# Nanobody mutations against a putative quinol monooxygenase

The target is a putative quinol monooxygenase from an unclassified Pseudomonas.

Target sequence: MSNAVHLLATLHAHPGHGPTLEAALRQLVPASRAEAGCLQYELHQDRDTPERFYMLEIWRSAAALEHHRQTEHFLRFGREHGHLLANFKLTYHTPLA

Starting nanobody, numbered sequentially along the chain: QVQLQESGGGLVQAGGSLRLSCAASGSTFGSSALGWYRQAPGKEREFVAGILFFGLAKYADSVKGRFTISRDNAKNTVYLQMNSLKPEDTAVYYCAVLLRILDDDSPYPEEDFQYWGQGTQVTVSS

Folding the sequences together gives this model.
């Protein structure tokens, strides 16, 4: 769909906090997938850096992504677990194939 | 719509401290990026400090080590703790909100910020 938003979120925990961040991200996944605008929400861990995680996301539209960012499950993750992050990166991309 | 009110400015001796607050009304900050800017007389407004929704902070070089930004999302308030103040810190300080989430690599360009407070005067005497 030409209006869909494809997004890679990269989340890097502080040293020693990888398992806690993983647990928090795992709780976020089912709630995010339940949103009507969510087409993909998959949690991945970097193979070489266990504290680094990826969320592979596709949203039906920019409005759907904005709605996600205002949901209680997203805001709660930020309030309760944002301190675990040493680094946070958003990469927006275009599917080519 | 977010309406912003700064407070905590005033006159202070060089070497002193002030804590600025910026409270939002009308709606919450949500996942927004927050910033402090300042403008001295006759100068362009400049970035001072920014804080992401997840608590990661960035600072202008001129204030690193002296200023600390923090946010309290439950109180819908952002703070700027200013220590070791110098006469060159004299300016009107503005808080600003960008209604979107930013990452660590995102710039804090003034033109992207959507809502601005009225400003609070900070005057540092020698």
């Amino acid at each position: 769909m030409s209006n869909a938003v494809h997004l890679l979120a990269t989340l890097h925990a502080h040293p020693g906090h990888g398992p806690t961040l993983e647990a928090a991200l795992r709780q976020l996944v089912p709630a995010s997938r339940a949103e009507a605008g969510c087409l993909q929400y998959e949690l991945h861990q970097d193979r070489d850096t266990p504290e680094r995680f990826y969320m592979l996301e596709i949203w039906r539209s920019a409005a759907a992504l904005e709605h996600h960012r205002q949901t209680e499950h997203f805001l709660r993750f930020g309030r309760e677990h944002g301190h675990l992050l040493a680094n946070f990166k958003l990469t927006y991309h275009t599917p080519l194939a | 719509q977010v309406q912003l009110q700064e407070s905590g400015g005033g006159l202070v001796q060089a070497g002193g401290s002030l804590r600025l607050s910026c409270a939002a009304s009308g709606s919450t900050f949500g996942s927004s990026a927050l910033g402090w800017y300042r403008q001295a007389p006759g100068k362009e407004r400049e970035f001072v400090a920014g804080i992401l929704f997840f608590g990661l902070a960035k600072y202008a070089d001129s204030v690193k080590g002296r200023f600390t930004i923090s946010r309290d999302n439950a109180k819908n308030t952002v703070y700027l703790q200013m220590n070791s103040l110098k006469p060159e810190d004299t300016a009107v300080y503005y808080c600003a909100v960008l209604l979107r989430i930013l990452d660590d690599d995102s710039p804090y360009p003034e033109e992207d910020f959507q809502y601005w407070g009225q400003g609070t005067q900070v005057t540092v005497s020698s």

All structures and binding effects here are computed, and confirming them would take experiments.

## 1. Ser31Ile/Phe53Lys

In CDR1, Ser31 hydrogen-bonds to target Gln70 and the Arg69 backbone, while Phe53 in CDR2 lies against the target's helical Phe74, Leu75 and Gly78. The mutant ranks worse than the start and has no reliable pose. Removing a hydroxyl or putting charge on a nonpolar patch could each be responsible.

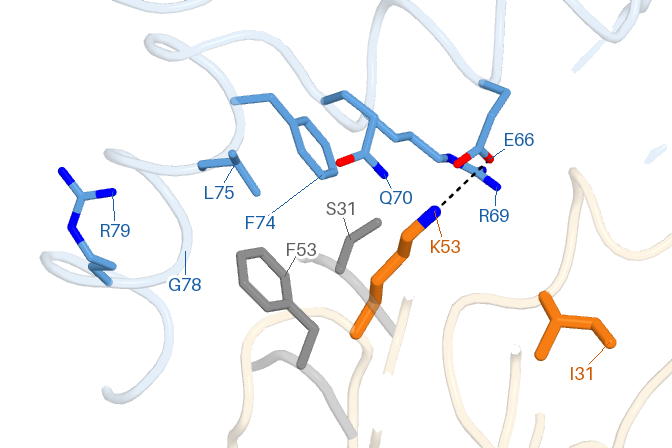
Ser31Ile/Phe53Lys near target Arg69, Gln70, Phe74 and Leu75, with old side chains gray, new ones orange and target residues blue. Each close-up shows one of several predicted models, with close polar atoms joined by dashes; the description keeps to bonds found in a majority of the models.

## 2. Phe54Leu

Phe54 of CDR2 sits among target Phe74, Phe77, Gly78, Gly82, Leu85 and Phe88. Computed binding goes down, and the placement becomes uncertain. Leucine probably fills this broad hydrophobic site less well than a ring.

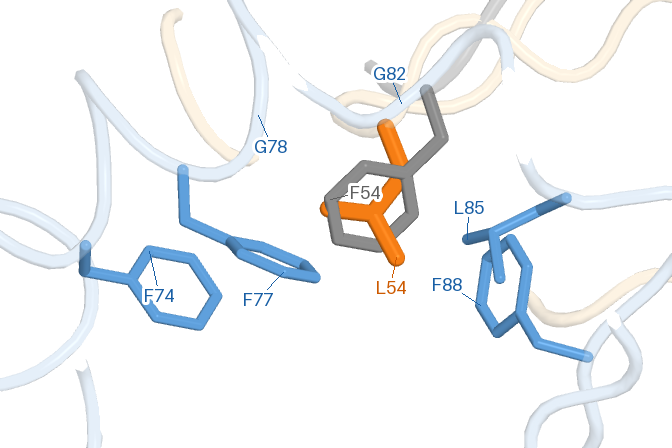
Phe54Leu among target Phe74, Phe77, Leu85 and Phe88.

## 3. Gly30Tyr/Asp103Asn

Gly30 in CDR1 grazes target Gln70 and Leu75. Asp103 in CDR3 lies along the target's Phe88–Leu90 strand, forming a salt bridge with Lys89 and a hydrogen bond to the Leu90 backbone. This is a poorer predicted binder, with no settled pose. The lost charge may matter, but so may the bulky tyrosine.

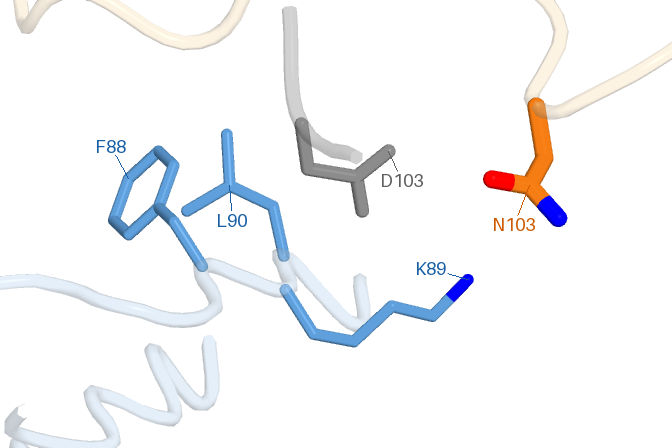
Asp103Asn laid onto the earlier pose, beside target Phe88, Lys89 and Leu90.

## 4. Leu56Phe

Leu56 of CDR2 rests against Asn87 on the target strand. The mutant ranks worse and cannot be placed with confidence. Perhaps a rigid ring is too large here.

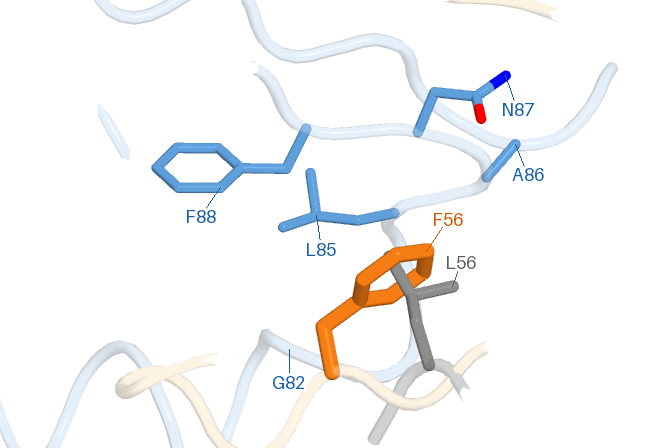
Leu56Phe beside target Leu85, Ala86, Asn87 and Phe88.

## 5. Ser31Asp/Asp103Ser

These mutations alter the nanobody's hydrogen bonds to target Arg69 and Gln70 and its salt bridge from position 103 to target Lys89. Computed binding goes down, with no dependable pose. Losing the Asp103 carboxylate is again a suspect, though the new charge at 31 could contribute.

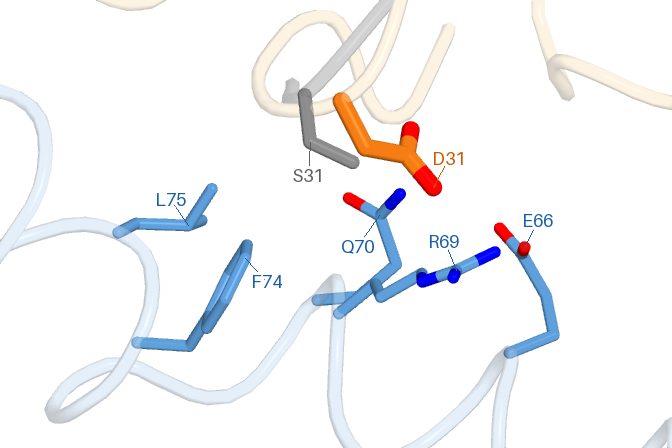
Ser31Asp laid onto the earlier pose, near target Glu66, Arg69 and Gln70.

## 6. Phe54Tyr/Ile101Phe

Phe54 occupies the hydrophobic site, and Ile101 in CDR3 touches target Arg69, Phe74 and Phe88. The ranking is essentially unchanged, so the start remains the running best. Tyr54 keeps target Gly82, Leu85 and Phe88 but loses Phe74, Phe77 and Gly78, while Phe101 adds target Leu90. A loss and a gain may be cancelling.

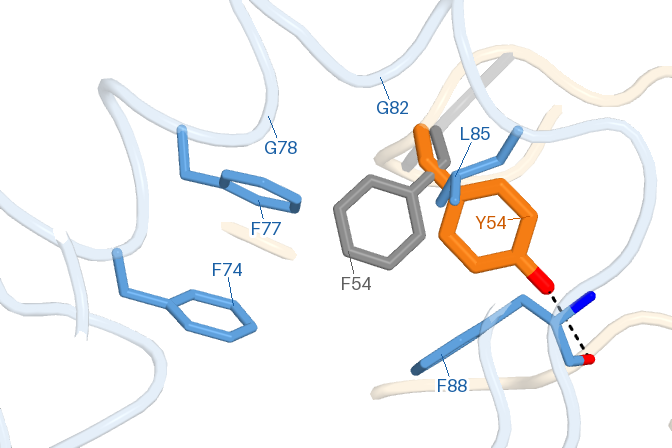
Phe54Tyr among target Phe74, Phe77, Leu85 and Phe88.

## 7. Phe53Pro/Phe54Tyr

These adjacent CDR2 rings together cover the target from Phe74 to Phe88. The mutant is a poorer predicted binder, and its pose is unresolved. Tyr54 was tolerated alongside Phe101, so suspicion falls on proline, which removes a ring and constrains the loop, though it is not tested alone.

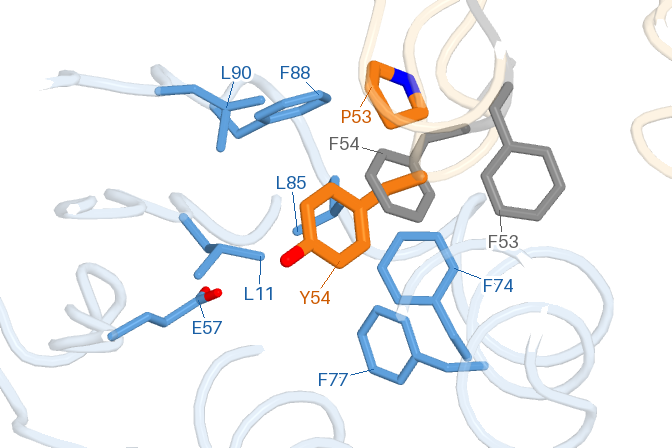
Phe53Pro/Phe54Tyr with target Phe74, Phe77, Leu85 and Phe88.

## 8. Phe53Trp/Asp104Met

Phe53 lies on the target helix. Asp104 in CDR3 hydrogen-bonds to target Asn87 and pairs backbone to backbone with Phe88. Computed binding holds level, and the mutant is set aside. Trp53 keeps target Phe74 and Gly78 but not Leu75; nearby, Ser31 gains packing with target Arg69 and Phe54 loses target Phe77. Met104 gives up the Asn87 hydrogen bond but preserves the backbone pairing, which may explain why the acid is dispensable.

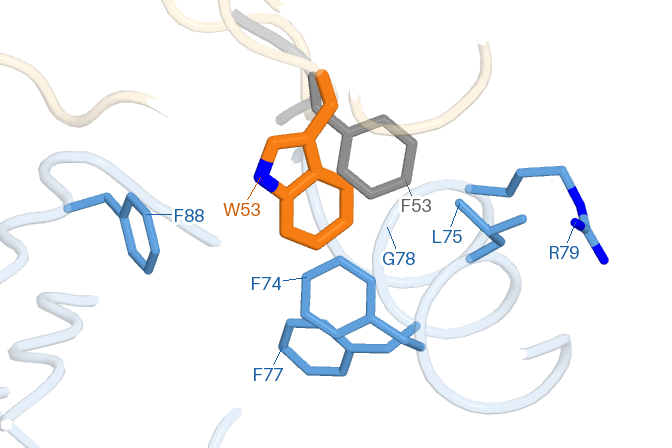
Phe53Trp beside target Phe74, Leu75 and Gly78.

## 9. Asp103Glu

Asp103 engages target Lys89 and the Leu90 backbone, and glutamate carries the same charge on a longer arm. The mutant ranks worse and yields no trustworthy pose. Charge alone seems insufficient, and aspartate's shorter reach probably matters.

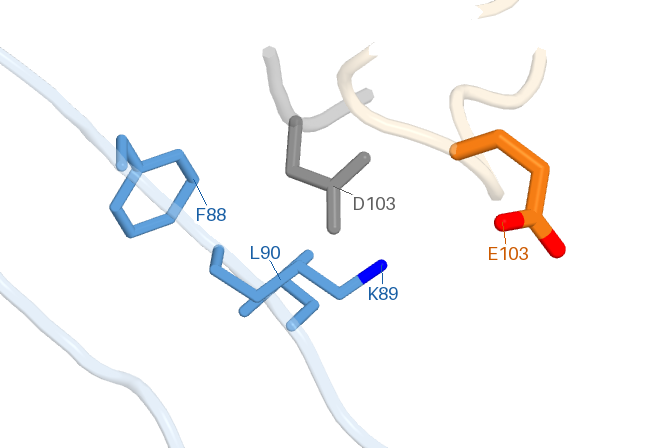
Asp103Glu laid onto the earlier pose, beside target Phe88, Lys89 and Leu90.

## 10. Phe53Asn/Ser106Thr

Phe53 covers target Phe74, Leu75 and Gly78, whereas Ser106 in CDR3 makes no lasting target contact. Computed binding goes down, and the docking is uncertain. A small amide on that nonpolar patch is the likelier cause, although an effect of Thr106 on the loop is possible.

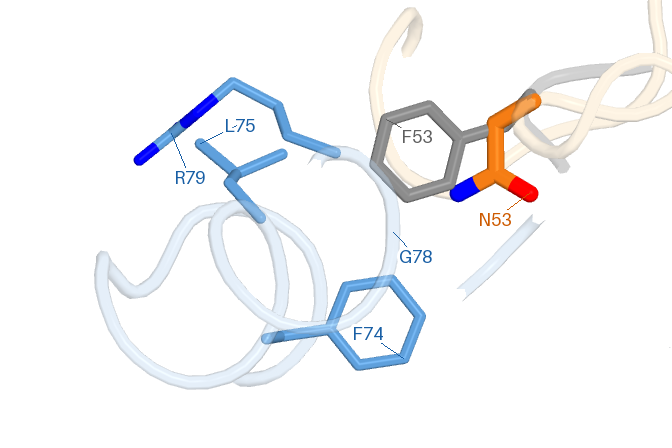
Phe53Asn near target Phe74, Leu75, Gly78 and Arg79.

## 11. Phe53Leu

The ring on the same helical patch now becomes an aliphatic side chain. The mutant ranks about the same and is not kept. The pose shifts, bringing Leu53 against target Arg69, Phe74 and Phe88, and nanobody Leu52 and Leu56 onto that Phe88. Other contacts go, including Ser31's bond to the target Arg69 backbone. Leucine seems to offer an alternative hydrophobic fit with no net benefit.

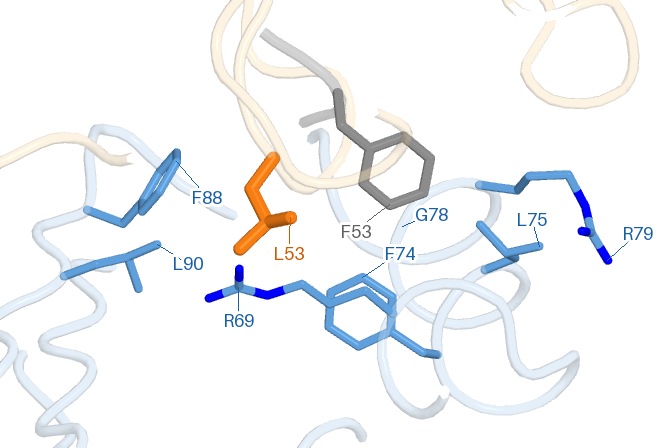
Phe53Leu with target Arg69, Phe74, Leu75 and Phe88.

## 12. Ile101Leu/Asp104Ser

Ile101 touches target Arg69, Phe74 and Phe88, and Asp104 bonds to target Asn87 and the Phe88 backbone. Computed binding goes up sharply, making this the running best. Leu101 keeps the old contacts and adds target Leu90, Ser104 retains the hydrogen bonds, and Leu56 gains target Ala86. Leucine's branching may fit better, and serine may bond to the strand without the cost of burying a charge. Their contributions cannot be separated.

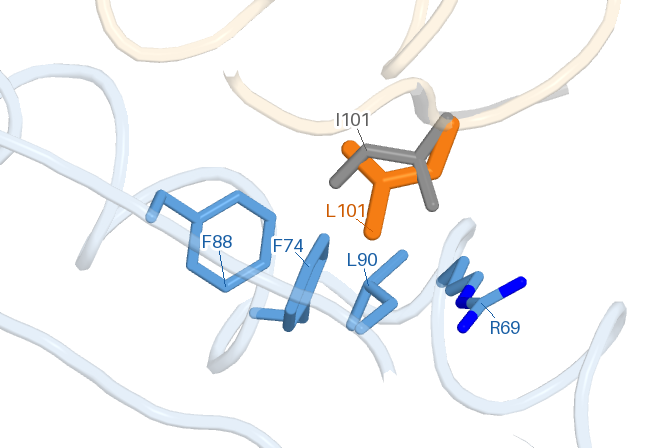
Ile101Leu among target Arg69, Phe74, Phe88 and Leu90.

## 13. Phe54Leu/Pro109Leu

Phe54 still fills the hydrophobic site, while Pro109 in CDR3 has no steady hold on the target. The mutant ranks worse than the running best. Leu54 stays in the site but misses target Phe74, and Leu109 remains unengaged. Leu101 loses target Phe88 as Leu52 and Leu56 pick it up. As in mutant 2, leucine looks too small at 54, though removing the proline could also matter.

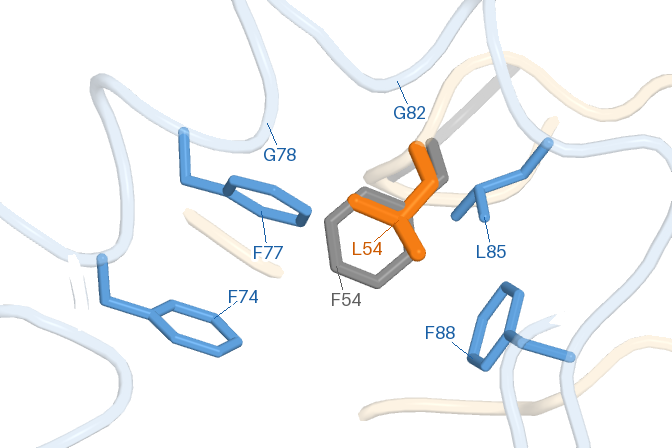
Phe54Leu beside target Phe74, Phe77, Leu85 and Phe88.

## 14. Leu102Phe/Asp105Arg

In CDR3, Leu102 only brushes target Phe88, and Asp105 forms a salt bridge with target Lys89. This is a much poorer predicted binder, with no convincing pose. Arginine would turn attraction to Lys89 into repulsion, a plausible cause, though the added bulk at 102 may share the blame.

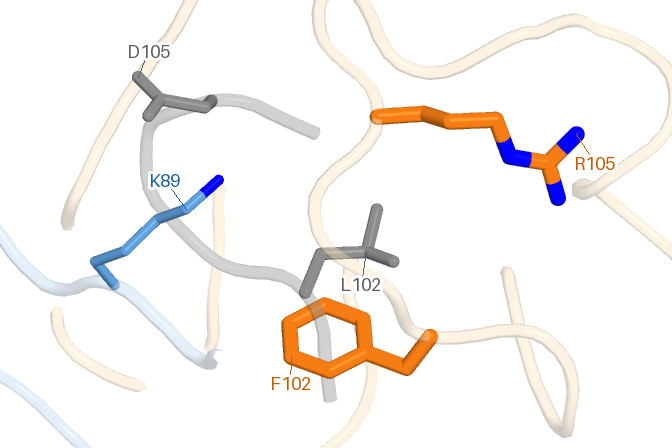
Leu102Phe/Asp105Arg laid onto the earlier pose, with target Lys89.

## 15. Leu98Ser

Leu98, near the base of CDR3, has no persistent contact with the target. The mutant ranks better and becomes the running best, keeping Leu101 and Ser104. Ser98 makes no steady contact either, and Ser31 loses its hydrogen bond to target Gln70. The contacts do not explain the gain; an effect on loop shape is one possibility.

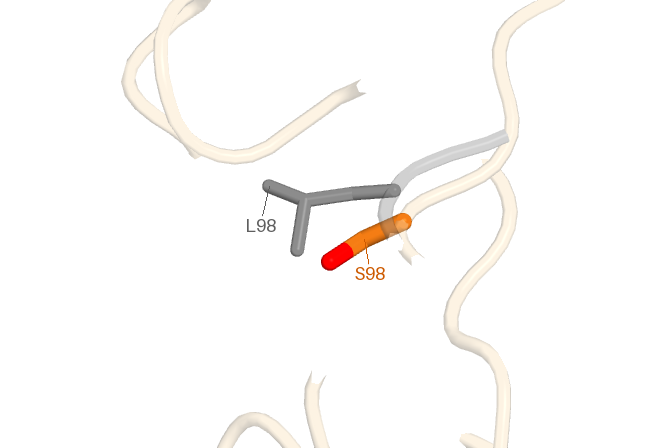
Leu98Ser, with no target residue close enough to be drawn.

## 16. Leu52Asn/Phe53Tyr

Leu52 of CDR2 has no stable target contact, and Phe53 lies on target Phe74, Leu75 and Gly78. Computed binding goes up, and both mutations join the running best. Tyr53 gives up Phe74, keeps Leu75 and Gly78, and hydrogen-bonds to the Leu75 backbone. Asn52 just reaches target Phe88, Ser31 regains target Gln70, and Leu56 adds target Leu85. A hydroxyl anchoring the ring is an appealing explanation, but Asn52 may contribute too.

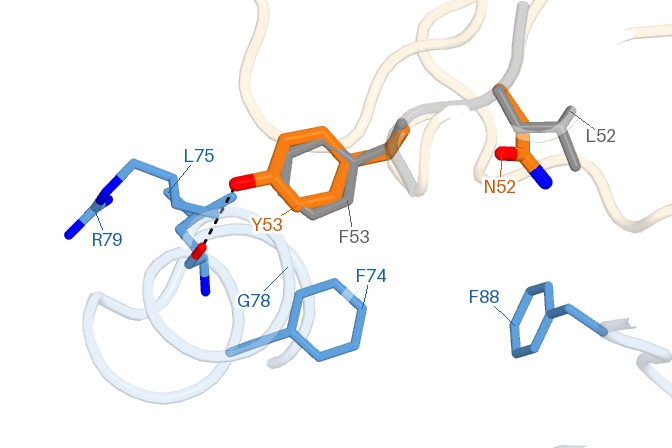
Leu52Asn/Phe53Tyr near target Phe74, Leu75, Gly78 and Phe88.

## 17. Phe54Arg/Ser104Glu

Phe54 fills the site between the target's helix and strand, and Ser104 bonds to target Asn87 and Phe88. The mutant ranks far worse and is dropped. In a different pose, Arg54 leaves the hydrophobic contacts behind and hydrogen-bonds to the target Ala86 backbone. Glu104 still bonds to Asn87 and pairs with the Phe88 backbone. Losing the ring is probably the main cost, though restoring a charge at 104 may add to it.

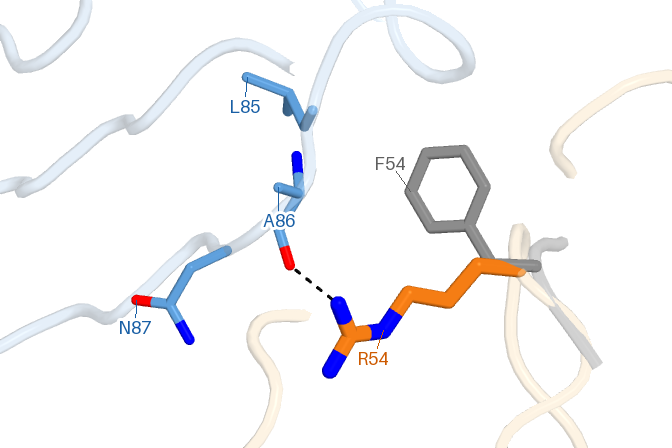
Phe54Arg near target Leu85, Ala86 and Asn87, with the old binder laid onto the new pose.

## What this target wants from a binder

The best design overall is mutant 16, which carries Leu52Asn/Phe53Tyr/Leu98Ser/Ile101Leu/Asp104Ser. It is a far better predicted binder than the start, and its interface is modelled with confidence.

Final sequence: QVQLQESGGGLVQAGGSLRLSCAASGSTFGSSALGWYRQAPGKEREFVAGINYFGLAKYADSVKGRFTISRDNAKNTVYLQMNSLKPEDTAVYYCAVSLRLLDSDSPYPEEDFQYWGQGTQVTVSS

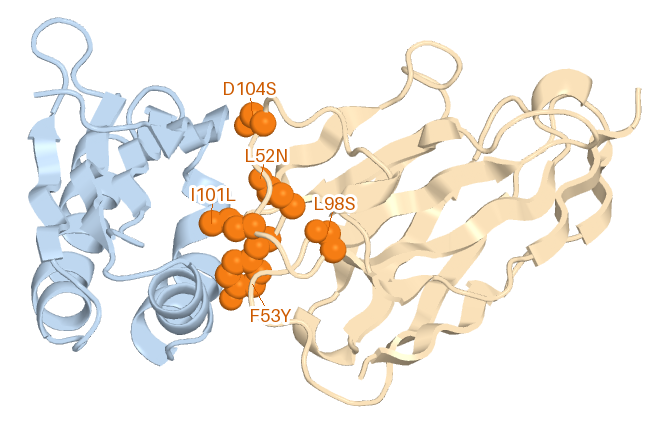
The final complex, with the target pale blue, the nanobody pale orange and side chains that differ from the start as orange spheres.

The predictions favor hydrophobic side chains between the target's helix and strand. Nanobody Phe54 fills the site lined by target Phe74, Phe77, Leu85 and Phe88, and Leu101 spans target Arg69, Phe74, Phe88 and Leu90. Position 53 suits a sizeable, largely nonpolar residue, with tyrosine adding a bond to the target Leu75 backbone. Ser31 supplies hydrogen bonds to target Arg69 and Gln70.

Along the target strand, the predictions favor leucine at 56 and short polar residues in CDR3. Ser104 bonds to target Asn87 and pairs with the Phe88 backbone, and Asp105 forms a salt bridge with target Lys89. Asp103 bonds to the target Leu90 backbone, although its own salt bridge is absent from the final model. Away from the main contacts, serine is preferred to leucine at 98, and Asn52 comes paired with Tyr53.

The predictions argue against leucine at 54, phenylalanine at 56 and even a conservative replacement of Asp103. On the less certain evidence of double mutants, they also disfavor lysine, asparagine or proline at 53, arginine at 54, and a positive charge facing target Lys89.